The target was the transcription modulator YdgT from Gammaproteobacteria.

Target sequence: MDQLYMTVQDYLLKFRKISSLESLEKLFDHLNYTLTDDMDIVNMYRAADHRRAELVSGGRLFDVGQVPQSVWRYVQ

Starting nanobody, numbered sequentially along the chain: EVQLLESGGGEVQPGGSLRLSCAASGFDFSRRIMSWYRQAPGKQREWVSVILGPNTTLYAESVKGRFTISRDNAKNTLYLQMSSLRAEDTAVYYCAKEQSDYPEPFEYWGQGTLVTVKP

Predicted complex (target, then binder):
């Protein structure tokens, strides 16, 4: 395993330091322009959506893969 | 509500070209991973291509070099430019909005557009 990239959980921990959608989107935009590895990009996108789901749920935290289906309808 | 509307399908001779379009609404298109899938008669739906970040596109090996995925964020439209078409490309093509939290793709599909490459 010579490839090093951050996991969904690693990116989620970065996004969890942020408490507003506005700040989250600024970090997302920065990472979207700076990351070059496909797995990093995919994992970052997944973590950002997860954090968006948490923020639209009043800040409730969910484990990766455990966001209820009903919440996803409110993530734009 | 999320809507995805594919268009541009049709009949084409082998070696021909088509451009598929997917008009998207009801979500923040510019911040979503968007994909094309296809389903040939009697087969399982298969992944064709994905567009990730600003310059990151990936393709199934069977279409690499022949298909190009692109997006126009100002028009909320996803494209698939298909060239050097072959009979095995005959399928219904679907645009997909990928739901990112799970490893499996997406909650939302379009209704599809049929591409027929004559034998």
């Amino acid at each position: 395993m010579d490839q090093l990239y951050m996991t969904v959980q690693d990116y989620l921990l970065k996004f969890r330091k942020i408490s507003s959608l506005e700040s989250l989107e600024k970090l997302f935009d920065h990472l979207n322009y700076t990351l070059t590895d496909d797995m990093d990009i995919v994992n970052m996108y997944r973590a950002a959506d997860h954090r968006r789901a948490e923020l639209v749920s009043g800040g409730r935290l969910f484990d990766v893969g455990q966001v209820p289906q009903s919440v996803w309808r409110y993530v734009q | 509500e999320v809507q995805l509307l594919e268009s541009g399908g049709g009949e084409v001779q082998p070696g021909g070209s088509l451009r598929l379009s997917c008009a998207a609404s009801g979500f923040d298109f510019s911040r979503r991973i968007m994909s094309w899938y296809r389903q040939a008669p009697g087969k399982q739906r298969e992944w064709v291509s994905v567009i990730l970040g600003p310059n990151t596109t990936l393709y199934a090996e069977s279409v690499k070099g022949r298909f190009t995925i692109s997006r126009d964020n100002a028009k909320n439209t996803l494209y698939l430019q298909m060239s050097s078409l072959r009979a095995e490309d005959t399928a219904v093509y679907y645009c997909a909005k990928e739901q990112s939290d799970y490893p499996e793709p997406f909650e939302y599909w379009g209704q599809g557009t049929l591409v027929t490459v004559k034998p």

However plausible they seem, all structures and binding effects described here were computed, not measured.

The first variant carried Arg31Ile in the binder's CDR1, and its predicted affinity was lower than that of the starting design, which remained the reference. Arg31 had rested against the target's Glu25 and Phe28 and formed salt bridges with Glu25 and Asp29. With isoleucine, the binder could not be placed reliably. A short hydrocarbon side chain cannot pair with carboxylates, so the missing charge probably mattered.

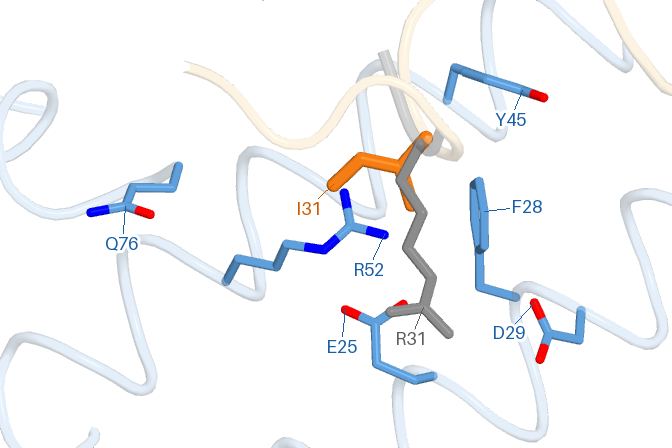
Arg31Ile, with the old side chain in gray, the new one in orange and target residues, including Glu25, Phe28 and Asp29, in blue. Each close-up shows one of several predicted models, with close polar atoms joined by dashes; some don't hold up in repeat predictions, and the text doesn't count them.

Pro103Gln, in CDR3, left predicted affinity about the same and was not kept. Proline had only grazed the target's Arg46, and glutamine merely brushed its Gly65. Although binder Leu58 gained contact with target Asp38, neither residue at position 103 seemed to contribute much.

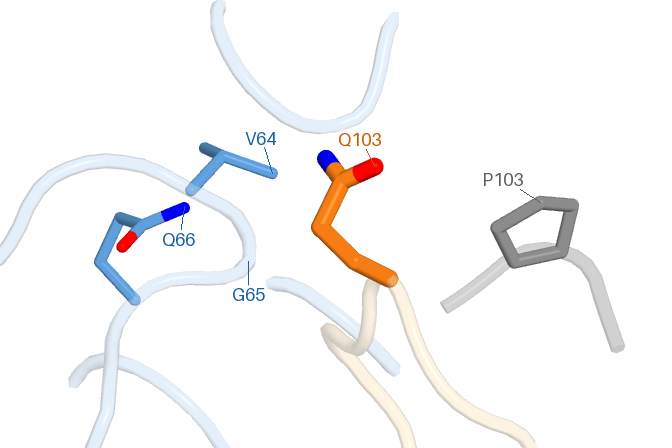
Pro103Gln near target Val64, Gly65 and Gln66, with the old binder superimposed on the new pose.

With Arg31Tyr, computed binding went down, and the reference stood. No dependable pose emerged. Tyrosine is large and can donate a hydrogen bond, but like isoleucine it is uncharged, which suggested that bulk could not replace arginine's salt bridges to the target's Glu25 and Asp29.

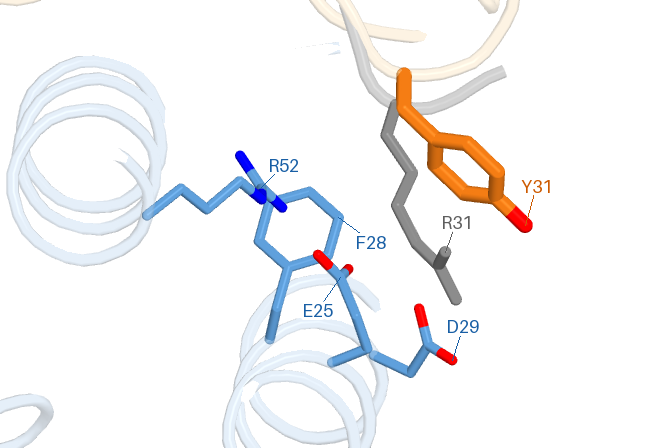
Arg31Tyr beside target Glu25, Phe28, Asp29 and Arg52.

The CDR3 substitution Asp101Val made little difference to predicted affinity and was set aside. Aspartate had hydrogen-bonded to the target's His50 and Gly65 backbone while lying against His50 and Trp72. Valine retained only the Trp72 contact. Meanwhile, binder Ser100 gained a backbone hydrogen bond to target Asp49, and binder Tyr102 met target Val64, perhaps offsetting the losses.

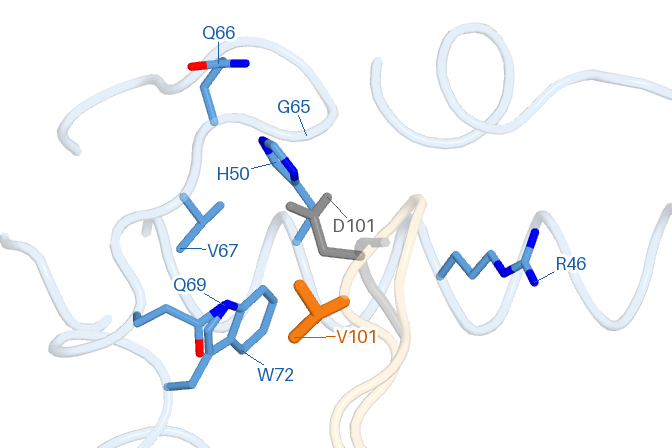
Asp101Val among target residues including His50, Gly65 and Trp72.

Together, Gln99Ile and Ser100Gly in CDR3 were predicted to boost binding, and this variant became the reference. Gln99 had touched the target's Trp72, whereas isoleucine reached both Trp72 and Val75, a nonpolar surface suited to its branched hydrocarbon. Ser100 had scarcely met target Arg46 and Asp49, but glycine made a backbone hydrogen bond to Asp49. Elsewhere, binder Leu58 met target Asp38, binder Pro105 met target Arg46, and the backbones of binder Tyr102 and target Gly65 formed a hydrogen bond. This comparison alone could not divide the credit between the substitutions.

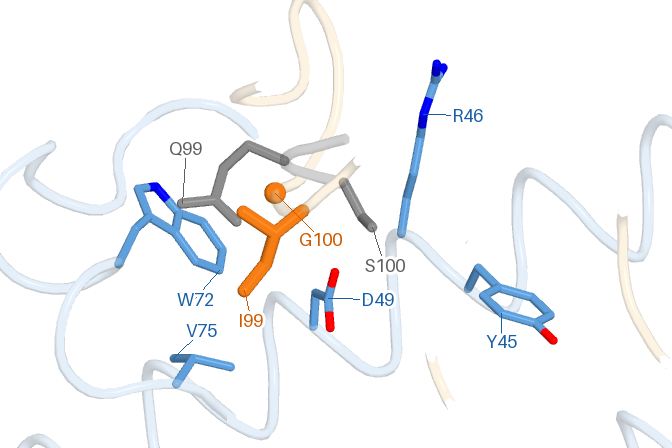
Gln99Ile and Ser100Gly with target Arg46, Asp49, Trp72 and Val75.

Tyr102Lys followed in the same loop, and predicted affinity rose, so it joined the reference. Tyrosine had leaned on the target's Val8 and Val64 and bonded to Gly65 backbone to backbone; lysine simply lay against Gly65. Binder Leu52 gained contact with target Ile41 and Tyr45, and binder Pro103 replaced Pro105 against target Arg46. Binder Arg31 no longer sat near the like-charged target Arg52, while binder Leu58 left target Asp38. With changes so scattered, the contacts offered no single explanation.

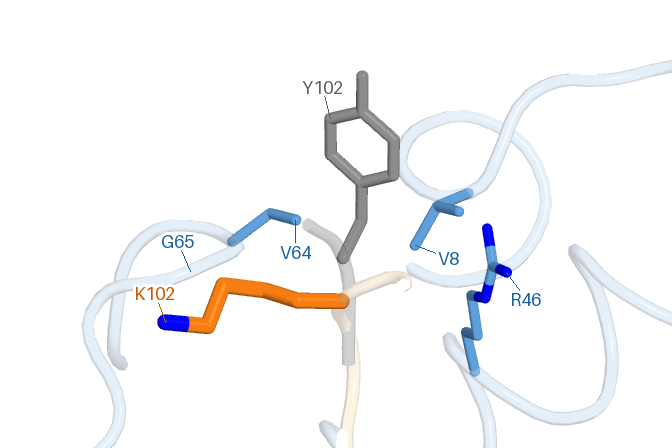
Tyr102Lys alongside target Val8, Arg46, Val64 and Gly65.

When Phe27Leu in CDR1 was combined with Leu52Trp in CDR2, predicted affinity fell sharply, and neither was retained. Phe27 had only skimmed the target's Gln76, while Leu52 had nestled against its Ile41, Val42 and Tyr45. The variant had no trustworthy pose. Tryptophan may have been too bulky for that hydrophobic patch, though losing Phe27 could also have disturbed the shape of CDR1.

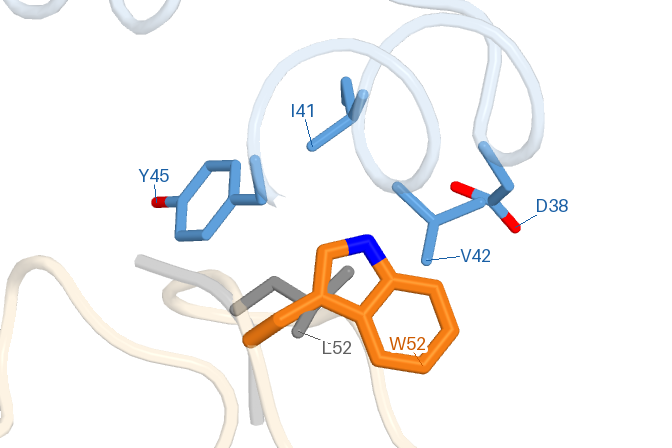
Leu52Trp facing target Asp38, Ile41, Val42 and Tyr45.

Gly100Ser, a return to the starting residue, was expected to reduce affinity greatly, so glycine stayed. The backbone hydrogen bond to target Asp49 disappeared, leaving serine in only glancing contact with Arg46, Asp49 and Trp72. Binder Lys102 also came away from target Gly65. This variant isolated the value of glycine, which can adopt backbone angles unfavorable to other residues and probably let the loop approach Asp49 closely.

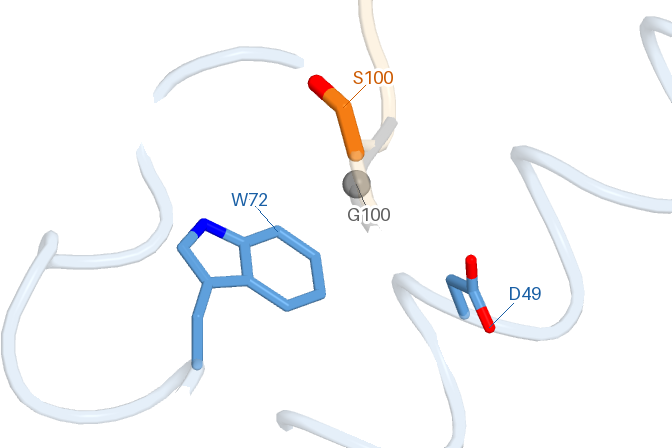
Gly100Ser next to target Asp49 and Trp72.

Further along CDR3, Phe106Lys was predicted to diminish binding and was dropped. Phenylalanine had covered the target's Gln69 and Trp72, whereas lysine found no lasting partner. Elsewhere, binder Asp28 touched target Gln76, binder Leu52 made a backbone hydrogen bond to target Tyr45, and binder Arg31 approached target Arg52. The likeliest cost was the loss of nonpolar packing against the tryptophan ring.

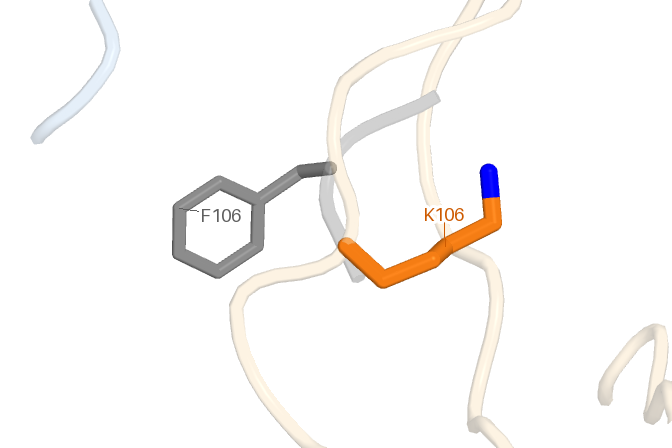
Phe106Lys, with the old binder superimposed on the new pose and no target residue near enough to draw.

For Asp101Ile, predicted affinity was far lower, and the reference kept aspartate. Isoleucine contacted the target's Val8, Arg46, His50 and Val64 but gave up the hydrogen bonds to His50 and Gly65 and the contact with Trp72. Its binder neighbors Lys102 and Pro103 also lost their respective contacts with target Gly65 and Arg46. Valine had been tolerated in the starting design, so missing hydrogen bonds were an incomplete explanation. Perhaps the larger isoleucine displaced the loop, or the remodelled loop depended more on aspartate.

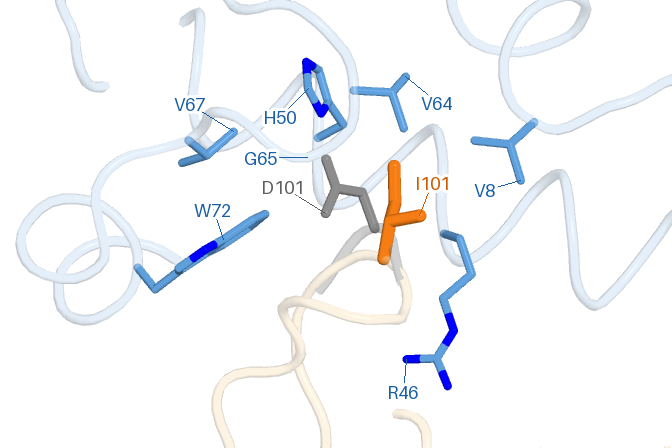
Asp101Ile amid target Val8, Arg46, His50, Val64 and Gly65.

Phe106Leu made computed binding go up and was carried into the reference. Leucine touched the same target residues as phenylalanine, Gln69 and Trp72, so an aromatic ring appeared unnecessary. Binder Lys102 gained a backbone hydrogen bond to target Arg46, and binder Leu58 regained target Asp38. Against this, binder Leu52 left target Ile41 and Tyr45, binder Gly53 lost a backbone hydrogen bond to that tyrosine, and binder Arg31 moved near target Arg52. A smaller side chain that was still hydrophobic may have let CDR3 settle more comfortably.

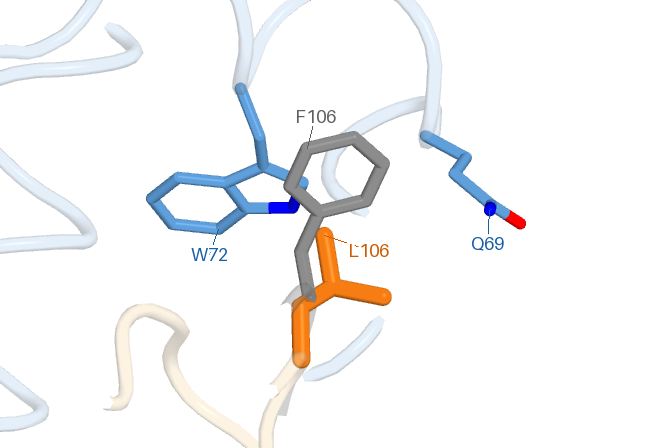
Phe106Leu against target Gln69 and Trp72.

With Ile99Lys, predicted affinity fell steeply, leaving the reference unchanged. Lysine still lay along the target's Trp72 and Val75 and even hydrogen-bonded to their backbones. Binder Leu52 and Thr56 also gained contacts with target Tyr45 and Asp38, respectively. The contacts alone did not explain the fall, but drawing a charged group out of water onto a nonpolar patch may have cost more than the new bonds repaid.

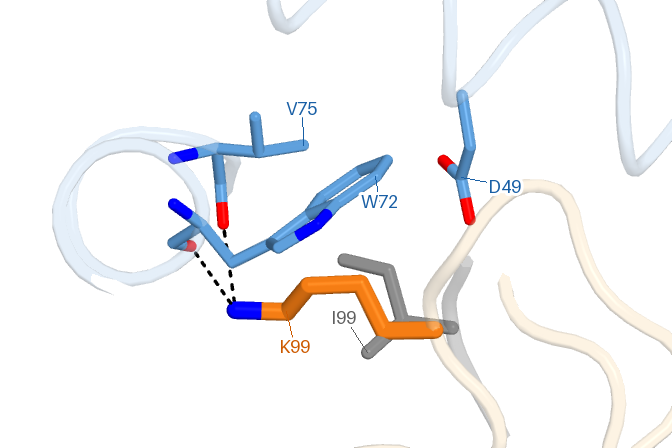
Ile99Lys with target Asp49, Trp72 and Val75.

In CDR2, Gly53Tyr was expected to reduce affinity and was not adopted. Glycine had hardly touched the target's Asn32, Ile41 and Tyr45. Tyrosine pressed against Asn32 and made backbone hydrogen bonds to Asn32 and Tyr45, while binder Leu52 gained target Ile41 and binder Leu58 lost target Asp38. These contacts gave no clear reason for the result, although a large side chain may have strained the turn.

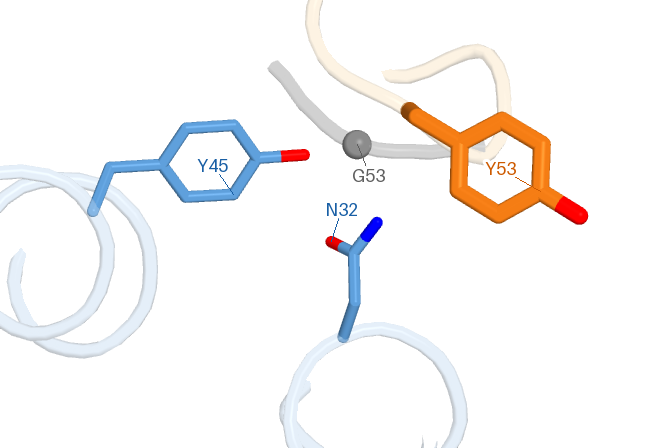
Gly53Tyr beside target Asn32 and Tyr45.

The reversion Ile99Gln gave lower predicted affinity, so isoleucine remained. Glutamine kept contact with target Trp72 but traded packing against Val75 for a hydrogen bond to its backbone. Binder Lys102 also lost its backbone bond to target Arg46. This isolated a contribution from Ile99 and, with the lysine result, suggested that the patch preferred a hydrophobic partner to a polar one.

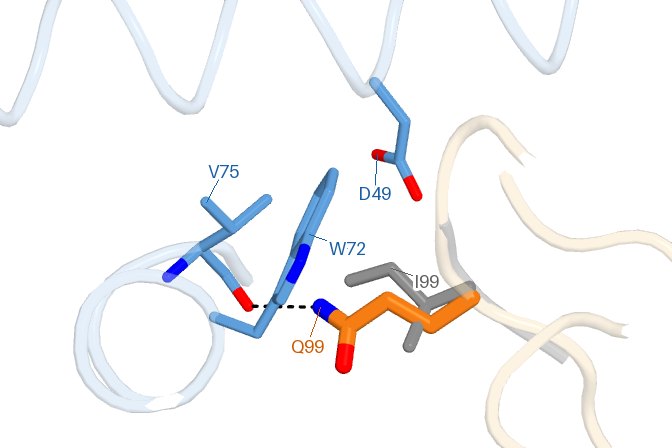
Ile99Gln near target Asp49, Trp72 and Val75.

Pairing Arg31Gln with Gly53Val sent computed binding far down, and both were discarded. The binder could not be positioned with confidence. Glutamine lacked the charge behind arginine's salt bridges to target Glu25 and Asp29, and valine added bulk where glycine had only skirted the target. Other substitutions at each position had already lowered predicted affinity, so either or both could have been responsible.

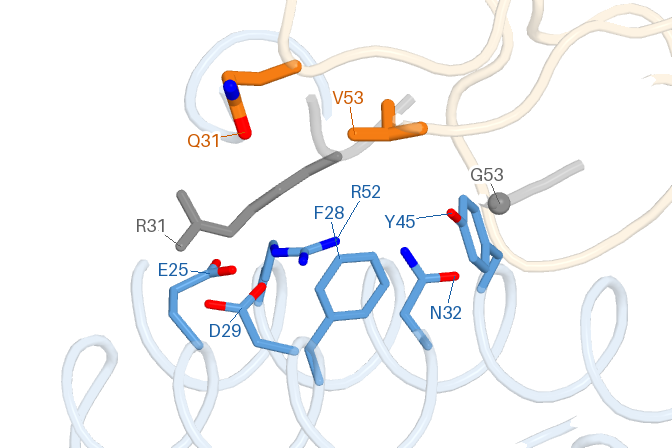
Arg31Gln and Gly53Val with target Glu25, Asp29, Asn32 and Tyr45.

A variant with Phe27His in CDR1 and Asp101Leu in CDR3 had much lower predicted affinity, and neither substitution was kept. No reliable pose was found. Phe27 had made only faint contact with target Gln76, whereas Asp101 had hydrogen-bonded to target His50 and the backbone of Gly65, which a leucine side chain cannot do. The result echoed Asp101Ile, but a disturbance of CDR1 by the more polar histidine could not be excluded.

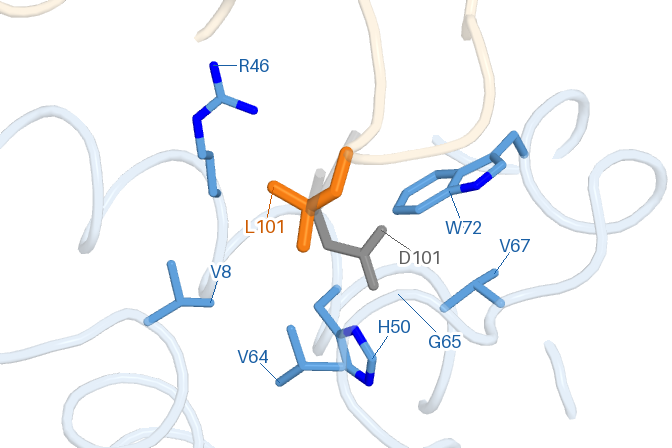
Asp101Leu among target residues including His50, Val64, Gly65 and Trp72.

Lys102Tyr restored the starting residue and was predicted to diminish binding, so the reference retained lysine. Tyrosine formed a backbone-to-backbone hydrogen bond with target Gly65, replacing lysine's packing there and its backbone bond to target Arg46. Lysine was thus preferred in both directions of the exchange. It made no salt bridge with the target, so its advantage may have come from loop conformation.

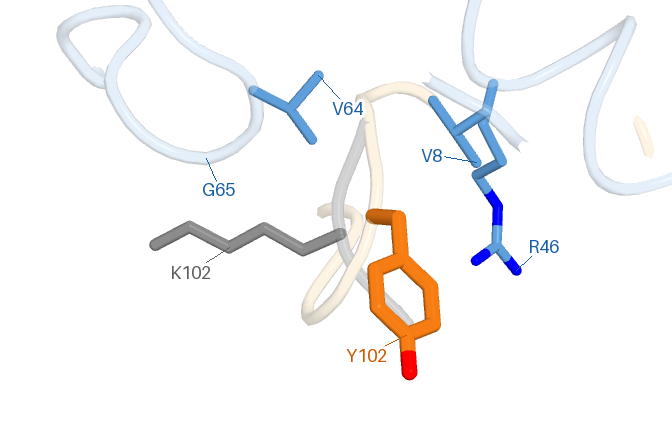
Lys102Tyr alongside target Val8, Arg46, Val64 and Gly65.

The best design overall carried Gln99Ile, Ser100Gly, Tyr102Lys and Phe106Leu, all in CDR3. Its predicted affinity was far higher than that of the starting nanobody, and its interface was modelled with confidence.

Final sequence: EVQLLESGGGEVQPGGSLRLSCAASGFDFSRRIMSWYRQAPGKQREWVSVILGPNTTLYAESVKGRFTISRDNAKNTLYLQMSSLRAEDTAVYYCAKEIGDKPEPLEYWGQGTLVTVKP

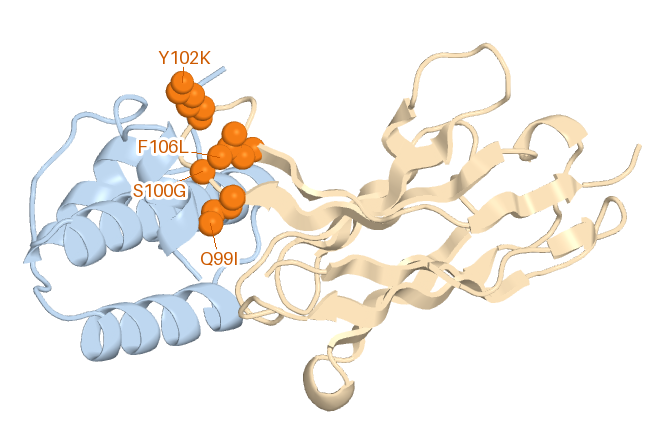
The final complex, with the target in pale blue, the binder in pale orange and the side chains that differ from the start as orange spheres.

Against this target, the predictions favored a binder whose CDR3 placed medium-sized hydrophobic side chains on target Trp72, with Ile99 also reaching target Val75 and Leu106 reaching target Gln69. Between them, they favored glycine at position 100 for its backbone bond to target Asp49, aspartate at 101 for its bonds to target His50 and Gly65, and lysine over tyrosine at 102. In CDR1, the preferred residue at 31 was a positively charged arginine, paired with target Glu25 and Asp29. Binder Arg32 formed a salt bridge with target Asp49 and binder Ile33 lay against target Tyr45, though neither was varied. In CDR2, the favored design kept leucine at 52, against target Asp38 and Val42, and glycine at 53.

The predictions argued against uncharged replacements for binder Arg31, polar or charged residues at 99, even a small side chain at 100, lysine at 106 and a bulky residue at 53. They also disfavored isoleucine at 101, although valine had been neutral in the starting loop. Tryptophan at 52, leucine at 101 and replacements for Phe27 appeared only in paired substitutions, so each remained a suspected liability.